Tuning an antibody Fv against a PadR family regulator

The target is a PadR family transcriptional regulator from Mogibacterium, possibly just one domain of the protein.

Target sequence: MKNDKLSGNTEMLVLNLLNEKDMYGYEIIATLRQRSENVFDLKTGTLYPLLHQLEKKKYLKAYEQEVGGKRRKYYSITALGRAFVKEKELQWKVYMKAVNQVIDGK

Starting Fv: VH: QVQLVQSGAEVKKPGSSVKVSCKTSGGTDTEYEINWVRQAPGQGPEWMGRVQMNDGDTNYAQKFQGRITITADKSTSTAYMELSSLTSEDTAIYYCARMDLGWGWGALDYWGQGTLVTVSS VL: QSVLTQPPSASGTPGQRVTISCSGSSSNIGDYYVNWYQHLPGTAPKLLMSSDDERPSGVPARFSGSKSGTSASLAISGLRSEDEADYYCASFGDSDVGAVFGGGTKLTVL

Computed backbone of the complex, before any changes:
Amino acid sequence: MKNDKLSGNTEMLVLNLLNEKDMYGYEIIATLRQRSENVFDLKTGTLYPLLHQLEKKKYLKAYEQEVGGKRRKYYSITALGRAFVKEKELQWKVYMKAVNQVIDGK
Amino acid sequence: QVQLVQSGAEVKKPGSSVKVSCKTSGGTDTEYEINWVRQAPGQGPEWMGRVQMNDGDTNYAQKFQGRITITADKSTSTAYMELSSLTSEDTAIYYCARMDLGWGWGALDYWGQGTLVTVSS
Amino acid sequence: QSVLTQPPSASGTPGQRVTISCSGSSSNIGDYYVNWYQHLPGTAPKLLMSSDDERPSGVPARFSGSKSGTSASLAISGLRSEDEADYYCASFGDSDVGAVFGGGTKLTVL
């Protein structure tokens, strides 16, 4: 699956991971890959512009942390980001219900 | 201190292939990419492709698709770039450069010394 | 060849301030970080500026970067003779997820 362009749901997925804990960029990529069993295989070229845009929208903030002598840039979801995720998840559930009703013939 | 050391200069005939190595020293993990950039005489730098050292995943510039192969050997911290079907237009200095996956996205923070490849007709 | 546009040359005298421009589009500078590289012929290129305006350790404070829209700028204040070099801006592009570079600016001091 080619993940070289943002979809409307990729923001929700990334911010959802950050709801669990702060992560650095590659950690987000690895976690998303593992949890989706490789369905979502974001490249660095796709993720880092997304993180930059989410930071500009104030949905997350970044900070540096040095662990074991290595500097890393971590991302933390904000209250505004959490509100956005809740709204996107509601929209997704409504969409999924409608799709399932058509598929199931109900 | 992170350092990238490349293999030596090469003179090649048209139609042949070249394989340039890039060894990283001074790092403690494989959470980085090696990017390959070349610069032909009188031209700006041109990105060719990259490899993620931890899993060998690659991306190539469209211009080089079908002619380029980039590989990683994380046990030796060495990346390789092979370019086939060489022409005189491929005469350039070939650089490897590191991008740290934990910080400074998009920044090539350490570069190799460059490998001159001359393709003579 | 240069997706990003830089002036081919720039000059100044010691102590002056010089700026080097870098012009791109929404598909690169507009959406991606800009980095700057200093290249002294015969040596490895050096990362001079990252993430639009962040100065790596060891880079003098007289170097600064900025970005507005789809354009970026490198400023060098208090120009010194050792600043004579080639300067390249770089960013990523949308479809290839790889780096795109400017054609370079040759800075001449005095």

The site combines a helical surface, including Tyr26, Arg33, Thr44, Tyr48, Pro49 and His52, with a basic strand running from Lys70 to Lys73. Tyr24 and Lys43 lie in loops. Binder residues carry H: or L: for the heavy or light chain, target residues have no prefix, and numbering is sequential along each chain. Every structure here is predicted and every outcome is a computed assessment of the interface, with no experimental confirmation.

1. The first candidate combines H:D29E, H:E31F and H:R50E. H:Asp29 forms a salt bridge with Lys70, and H:Arg50 grazes Thr44. H:Glu31 hydrogen-bonds to Tyr24, lies against Tyr24 and Tyr26, and pairs with Arg72. Predicted binding is much weaker, with no reliable pose. Phenylalanine cannot reproduce the glutamate's polar contacts, a plausible cause, though any of these substitutions could contribute.

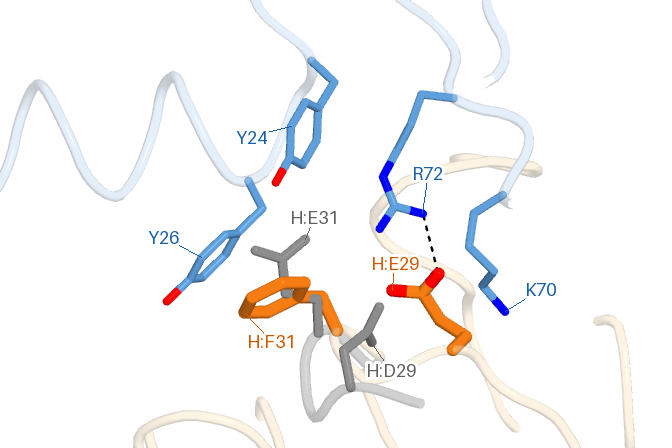
H:E31F and H:D29E with Tyr24, Tyr26, Lys70 and Arg72; close-ups show old side chains in gray, new ones in orange and target residues in blue. Here and below, any dashes link polar atoms that lie close in one sampled model; the text counts only contacts that most of the models share.

2. Next come H:E31I, L:Y32T and L:Y33H. H:Glu31 links Tyr24, Tyr26 and Arg72, L:Tyr32 rests on Pro49, and L:Tyr33 touches and hydrogen-bonds to His52. The candidate comes out behind in the prediction. H:Ile31 retains only Tyr26, L:Thr32 just brushes His52, and L:His33 meets His52 without the hydrogen bond. These losses probably outweigh new light-chain backbone bonds to His52 and Lys56.

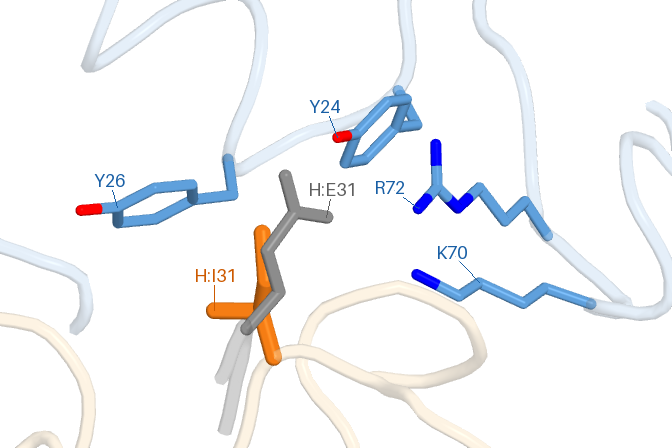
H:E31I with Tyr24, Tyr26, Lys70 and Arg72.

3. H:L101F and L:Y33D replace a leucine lying against Tyr26 and the tyrosine bonded to His52. The pair is far less likely to bind, by the model, which cannot place the antibody with confidence. A rigid ring may crowd the space beside Tyr26, or the new charge may be unwelcome near His52.

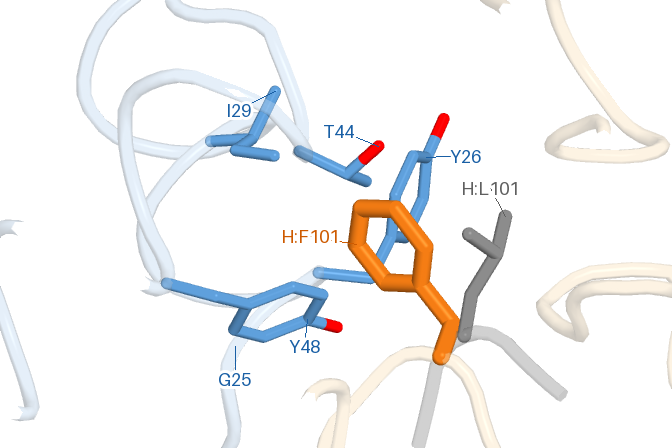
H:L101F with Tyr26, Ile29, Thr44 and Tyr48.

4. This candidate carries H:N54D and L:S95D. H:Asn54 hydrogen-bonds to Tyr26, while L:Ser95 has no consistent target contact. Predicted binding is stronger, and both substitutions enter the running best. H:Asp54 keeps the bond and also nestles against Tyr26. L:Asp95 reaches Lys43 and hydrogen-bonds to Thr46 and the Gly45 backbone. Carboxylates are good acceptors and plausibly suit this basic neighbourhood, but their shares of the gain are unknown.

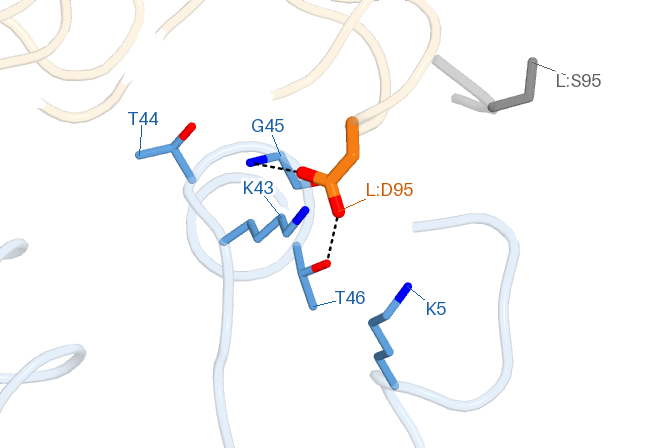
L:S95D with Lys43, Thr44, Gly45 and Thr46, the old binder superimposed on the new pose.

5. L:D31K reverses the charge of an aspartate that only skims Lys2 and His52. It is predicted to weaken binding sharply, and no dependable pose emerges. Repulsion from the basic target is conceivable, but such faint original contacts do not explain the size of the drop.

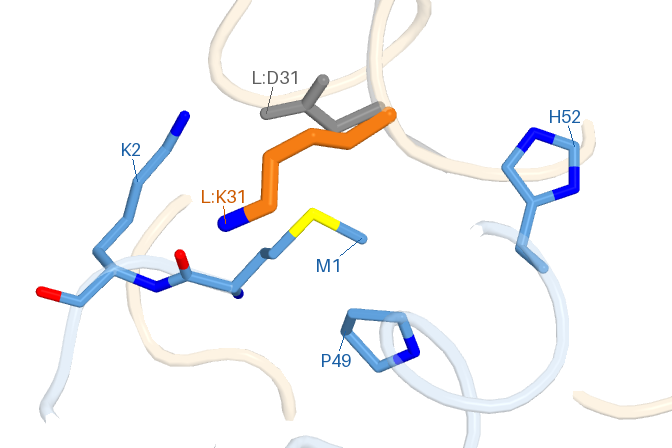
L:D31K with Lys2, Pro49 and His52, the variant superimposed on the earlier pose.

6. L:D31K returns, now with H:A107I and L:A99L, which replace alanines that make no lasting target contact. The candidate is far superior by the score and becomes the running best. The pose shifts: L:Lys31 makes a backbone hydrogen bond with His52, H:Leu101 gains Tyr48, H:Trp105 gains His52, and H:Asp55 pairs with Lys43, while some CDR-H2 polar contacts lapse.

Neither H:Ile107 nor L:Leu99 steadily touches the target, so they may work by bracing the CDR3 loops. Comparison with candidate 5 shows that one or both matter, and that charge repulsion alone cannot account for that result.

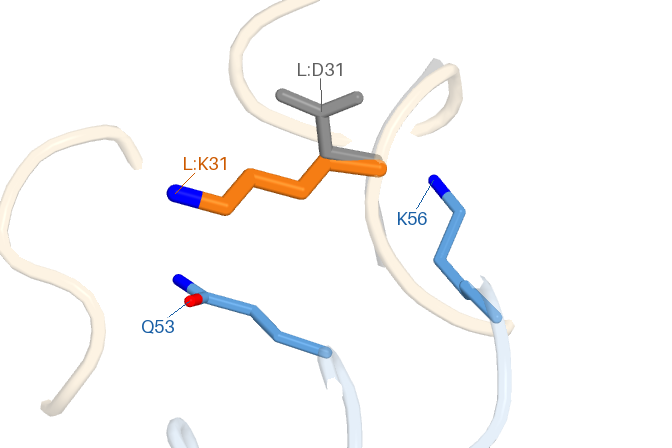
L:D31K with Gln53 and Lys56, the old binder superimposed on the new pose.

7. H:Q52E is paired with the reversion L:K31D. H:Gln52 hydrogen-bonds to Tyr26 and leans on Thr44, and L:Lys31 has its backbone bond with His52. Predicted binding is about the same, so neither is kept. Both hydrogen bonds survive, and L:Asp31 adds a salt bridge to Lys56, while H:Asp55 loses Lys43. The lysine at L:31 thus seems dispensable for the previous gain.

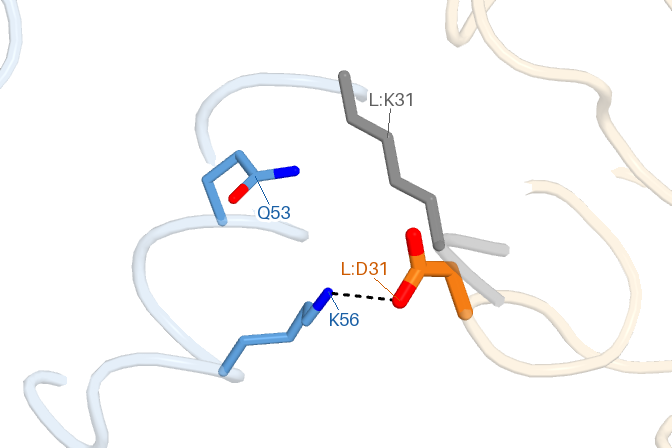
L:K31D with Gln53 and Lys56.

8. H:Q52N shortens that same glutamine beside Tyr26 and Thr44 by one methylene. It is predicted to strengthen binding and joins the running best. H:Asn52 holds the Tyr26 bond but leaves Thr44, where H:Glu33 now hydrogen-bonds in place of H:Arg50. H:Asp54 also regains its bond to Tyr26. The shorter amide probably gives its neighbours room to settle.

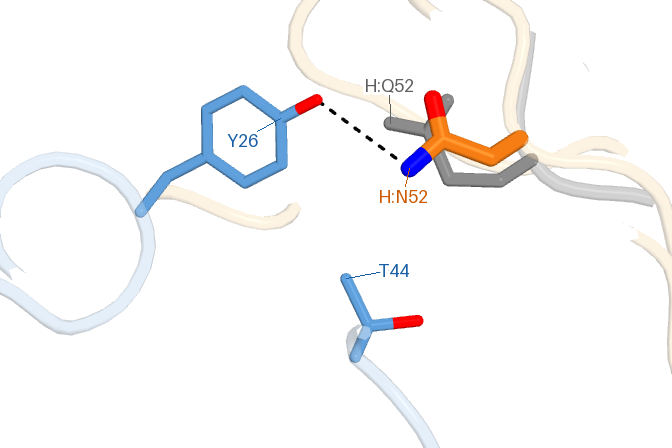
H:Q52N with Tyr26 and Thr44.

9. L:Y32L swaps out a tyrosine that now lies against His52. The candidate comes out far behind in the prediction. L:Leu32 still touches His52 and adds a backbone bond, but H:Glu33 loses Thr44 and salt bridges rearrange elsewhere. The local contacts do not explain the drop; perhaps the ring helps orient the whole Fv.

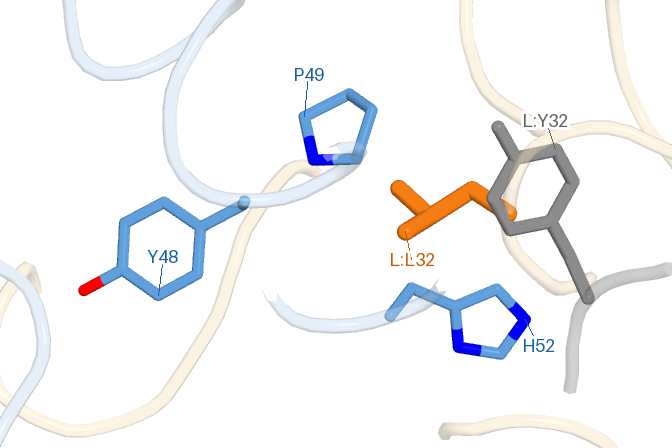
L:Y32L with Tyr48, Pro49 and His52.

10. Here the substitutions are H:T28Q, H:D54F and H:W105M. H:Thr28 is marginally in contact with Lys70, H:Asp54 bonds to Tyr26, and H:Trp105 spreads across Tyr48, Pro49 and His52. Predicted binding is much weaker, and the placement is uncertain. Phenylalanine lacks the acceptor for Tyr26 and methionine lacks the broad indole face, so either could be responsible.

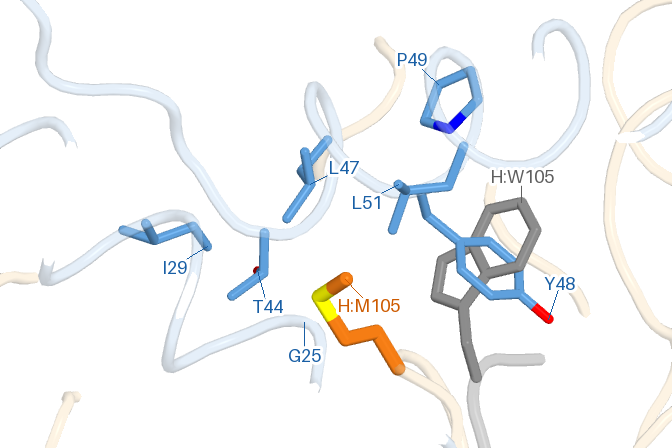
H:W105M with Thr44, Leu47, Tyr48, Pro49 and Leu51.

11. L:K31L, L:Y32N and L:E54D arrive together. L:Lys31 makes backbone bonds with His52 and Lys56, L:Tyr32 covers His52, and L:Glu54 pairs with Arg71 while sitting near the like-charged Glu64. The set is inferior by the score. L:Leu31 and L:Asp54 preserve their predecessors' contacts, whereas L:Asn32 scarcely reaches His52. The missing ring is the likeliest cause, in line with candidate 9.

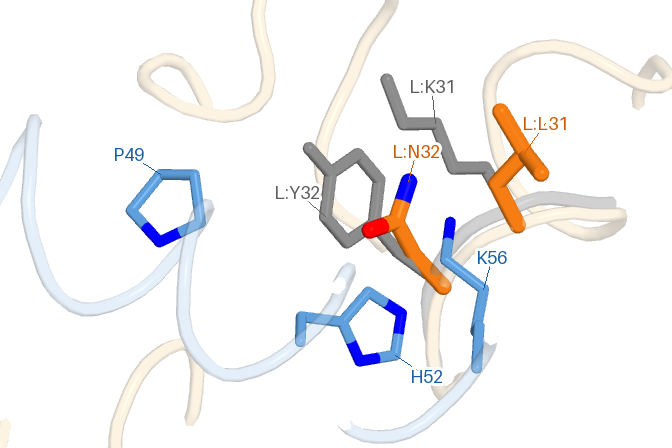
L:K31L and L:Y32N with Pro49, His52 and Lys56.

12. H:D29E lengthens the aspartate paired with Lys70, and H:W105V shrinks the tryptophan over Tyr48, Pro49 and His52. By the model, this candidate is much less likely to bind, and it has no trustworthy pose. Valine is probably too small to cover that patch, although H:D29E also featured in candidate 1 and cannot be cleared.

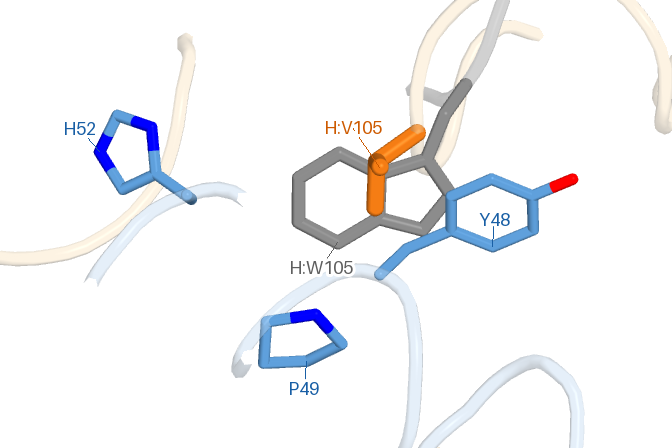
H:W105V with Tyr48, Pro49 and His52.

13. H:D55L replaces an aspartate salt-bridged to Arg33 and Lys43. The substitution is predicted to weaken binding greatly. H:Leu55 makes only glancing contact with Tyr26 and Arg33, and H:Asn52 loses its Tyr26 bond. Leucine is similar in shape but uncharged, so this is good evidence that the basic pair favors an acid opposite it.

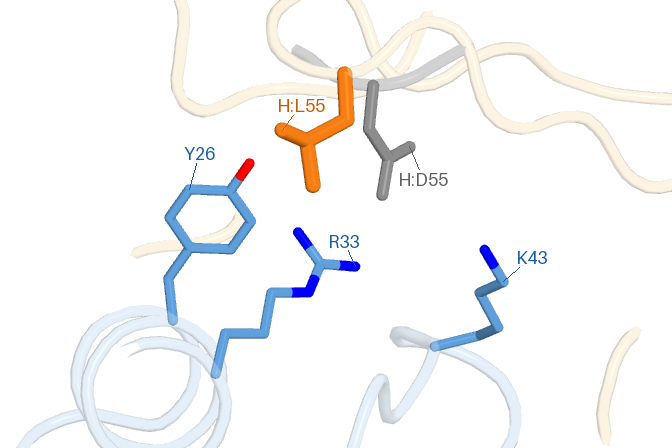
H:D55L with Tyr26, Arg33 and Lys43.

14. H:E31S, H:D57V and L:E54S each remove an acid. H:Glu31 serves Tyr24, Tyr26 and Arg72, H:Asp57 lies against Lys43, and L:Glu54 pairs with Arg71. The candidate lands far behind in the prediction, without a settled pose. Losing so much charge complementarity probably outweighs any relief of repulsion from Glu64.

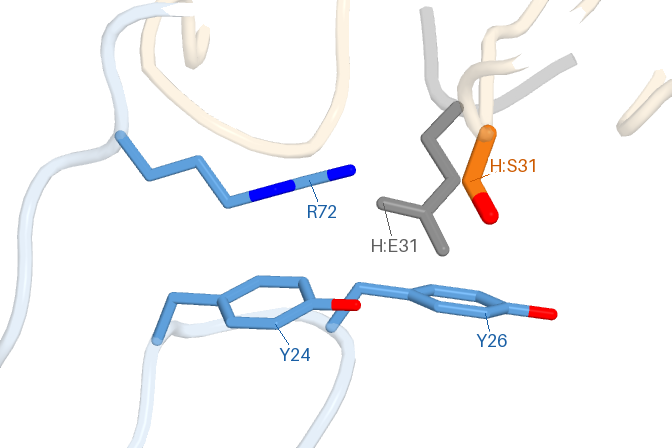
H:E31S with Tyr24, Tyr26 and Arg72.

15. The next set is H:E31D, H:D57T and H:L101I. H:Glu31 and H:Asp57 have the contacts just described, and H:Leu101 sits among Tyr26, Thr44 and Tyr48, with a backbone bond to Tyr48. Predicted binding is far weaker, and the model finds no convincing arrangement. Aspartate may fall short of Tyr24 and Arg72, isoleucine's earlier branch may fit poorly, and threonine drops a charge; these effects cannot be separated.

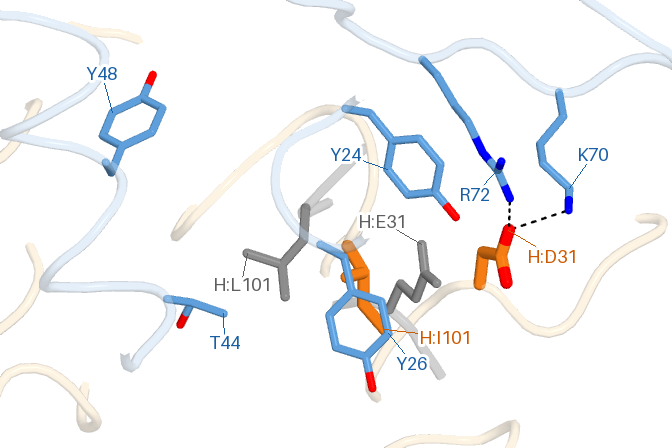
H:L101I and H:E31D with Tyr24, Tyr26, Thr44, Tyr48, Lys70 and Arg72.

16. This candidate has H:N52K, H:G102R and L:D96E. H:Asn52 bonds to Tyr26, H:Gly102 pairs backbone to backbone with Lys73, and L:Asp96 rests against Pro49. It is markedly inferior by the score, with no reliable pose. Long cationic side chains plausibly suit neither the space beside Tyr26 nor the close approach to a basic strand.

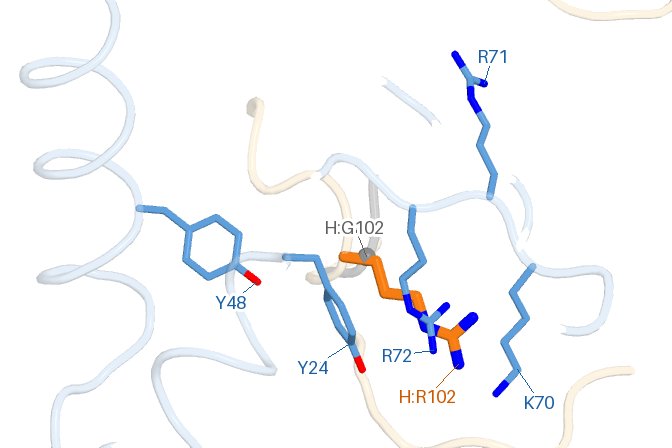
H:G102R with Tyr24, Tyr48, Lys70, Arg71 and Arg72, the variant superimposed on the earlier pose.

17. L:Y33L replaces the other tyrosine against His52. Predicted binding is essentially unchanged, and the running best keeps its tyrosine. L:Leu33 makes no persistent target contact, and the L:Lys31 bond to Lys56 disappears. In this pose, the ring apparently contributes much less than its neighbour at L:32.

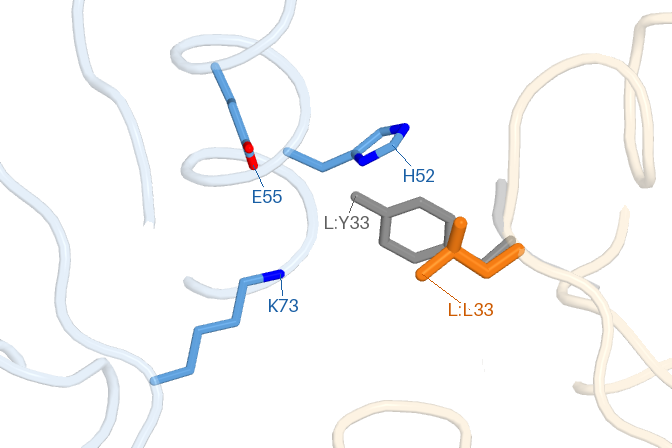
L:Y33L with His52, Glu55 and Lys73.

The overall best is candidate 8, carrying H:Q52N, H:N54D, H:A107I, L:D31K, L:S95D and L:A99L. Its interface is modelled confidently, and its predicted binding is much stronger than that of the starting Fv.

Final Fv: VH: QVQLVQSGAEVKKPGSSVKVSCKTSGGTDTEYEINWVRQAPGQGPEWMGRVNMDDGDTNYAQKFQGRITITADKSTSTAYMELSSLTSEDTAIYYCARMDLGWGWGILDYWGQGTLVTVSS VL: QSVLTQPPSASGTPGQRVTISCSGSSSNIGKYYVNWYQHLPGTAPKLLMSSDDERPSGVPARFSGSKSGTSASLAISGLRSEDEADYYCASFGDDDVGLVFGGGTKLTVL

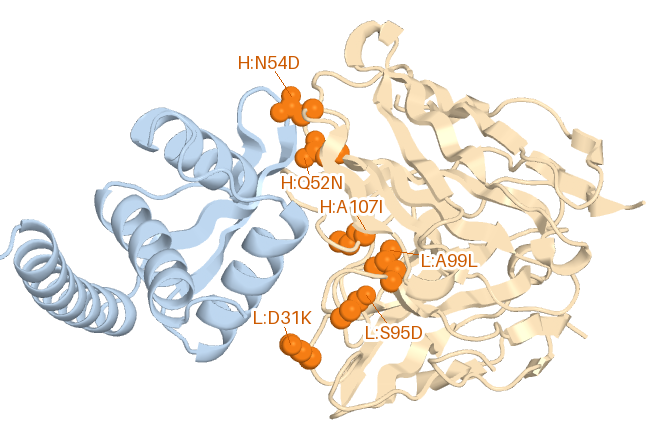
The final complex, with the target in pale blue, the binder in pale orange and side chains that differ from the start as orange spheres.

For this target, the predictions favor acids facing the basic residues. The clearest case is H:Asp55 against Arg33 and Lys43. H:Glu31 at Arg72 and Tyr24, H:Asp29 at Lys70 and L:Glu54 at Arg71 fit the pattern, though they were only changed in combinations. Around Tyr26 and Thr44, the favored side chains are hydrogen-bonding ones: short H:Asn52 and H:Asp54, with H:Glu33 alongside.

The Tyr48, Pro49 and His52 patch appears to want broad rings, namely H:Trp105 and L:Tyr32, with H:Leu101 tucked between Tyr26 and Tyr48. H:Gly102 lets the backbone meet Lys73 while H:Trp103 lies along Arg71 and Arg72. Away from the contact surface, the larger hydrophobic pair H:Ile107 and L:Leu99 is worth keeping. L:33 tolerates leucine, and the preference at L:31 depends on context.

The predictions argue against stripping the acids, shrinking the rings at H:105 or L:32 and, more tentatively, reshaping H:Leu101 or putting long positive side chains at H:52 and H:102.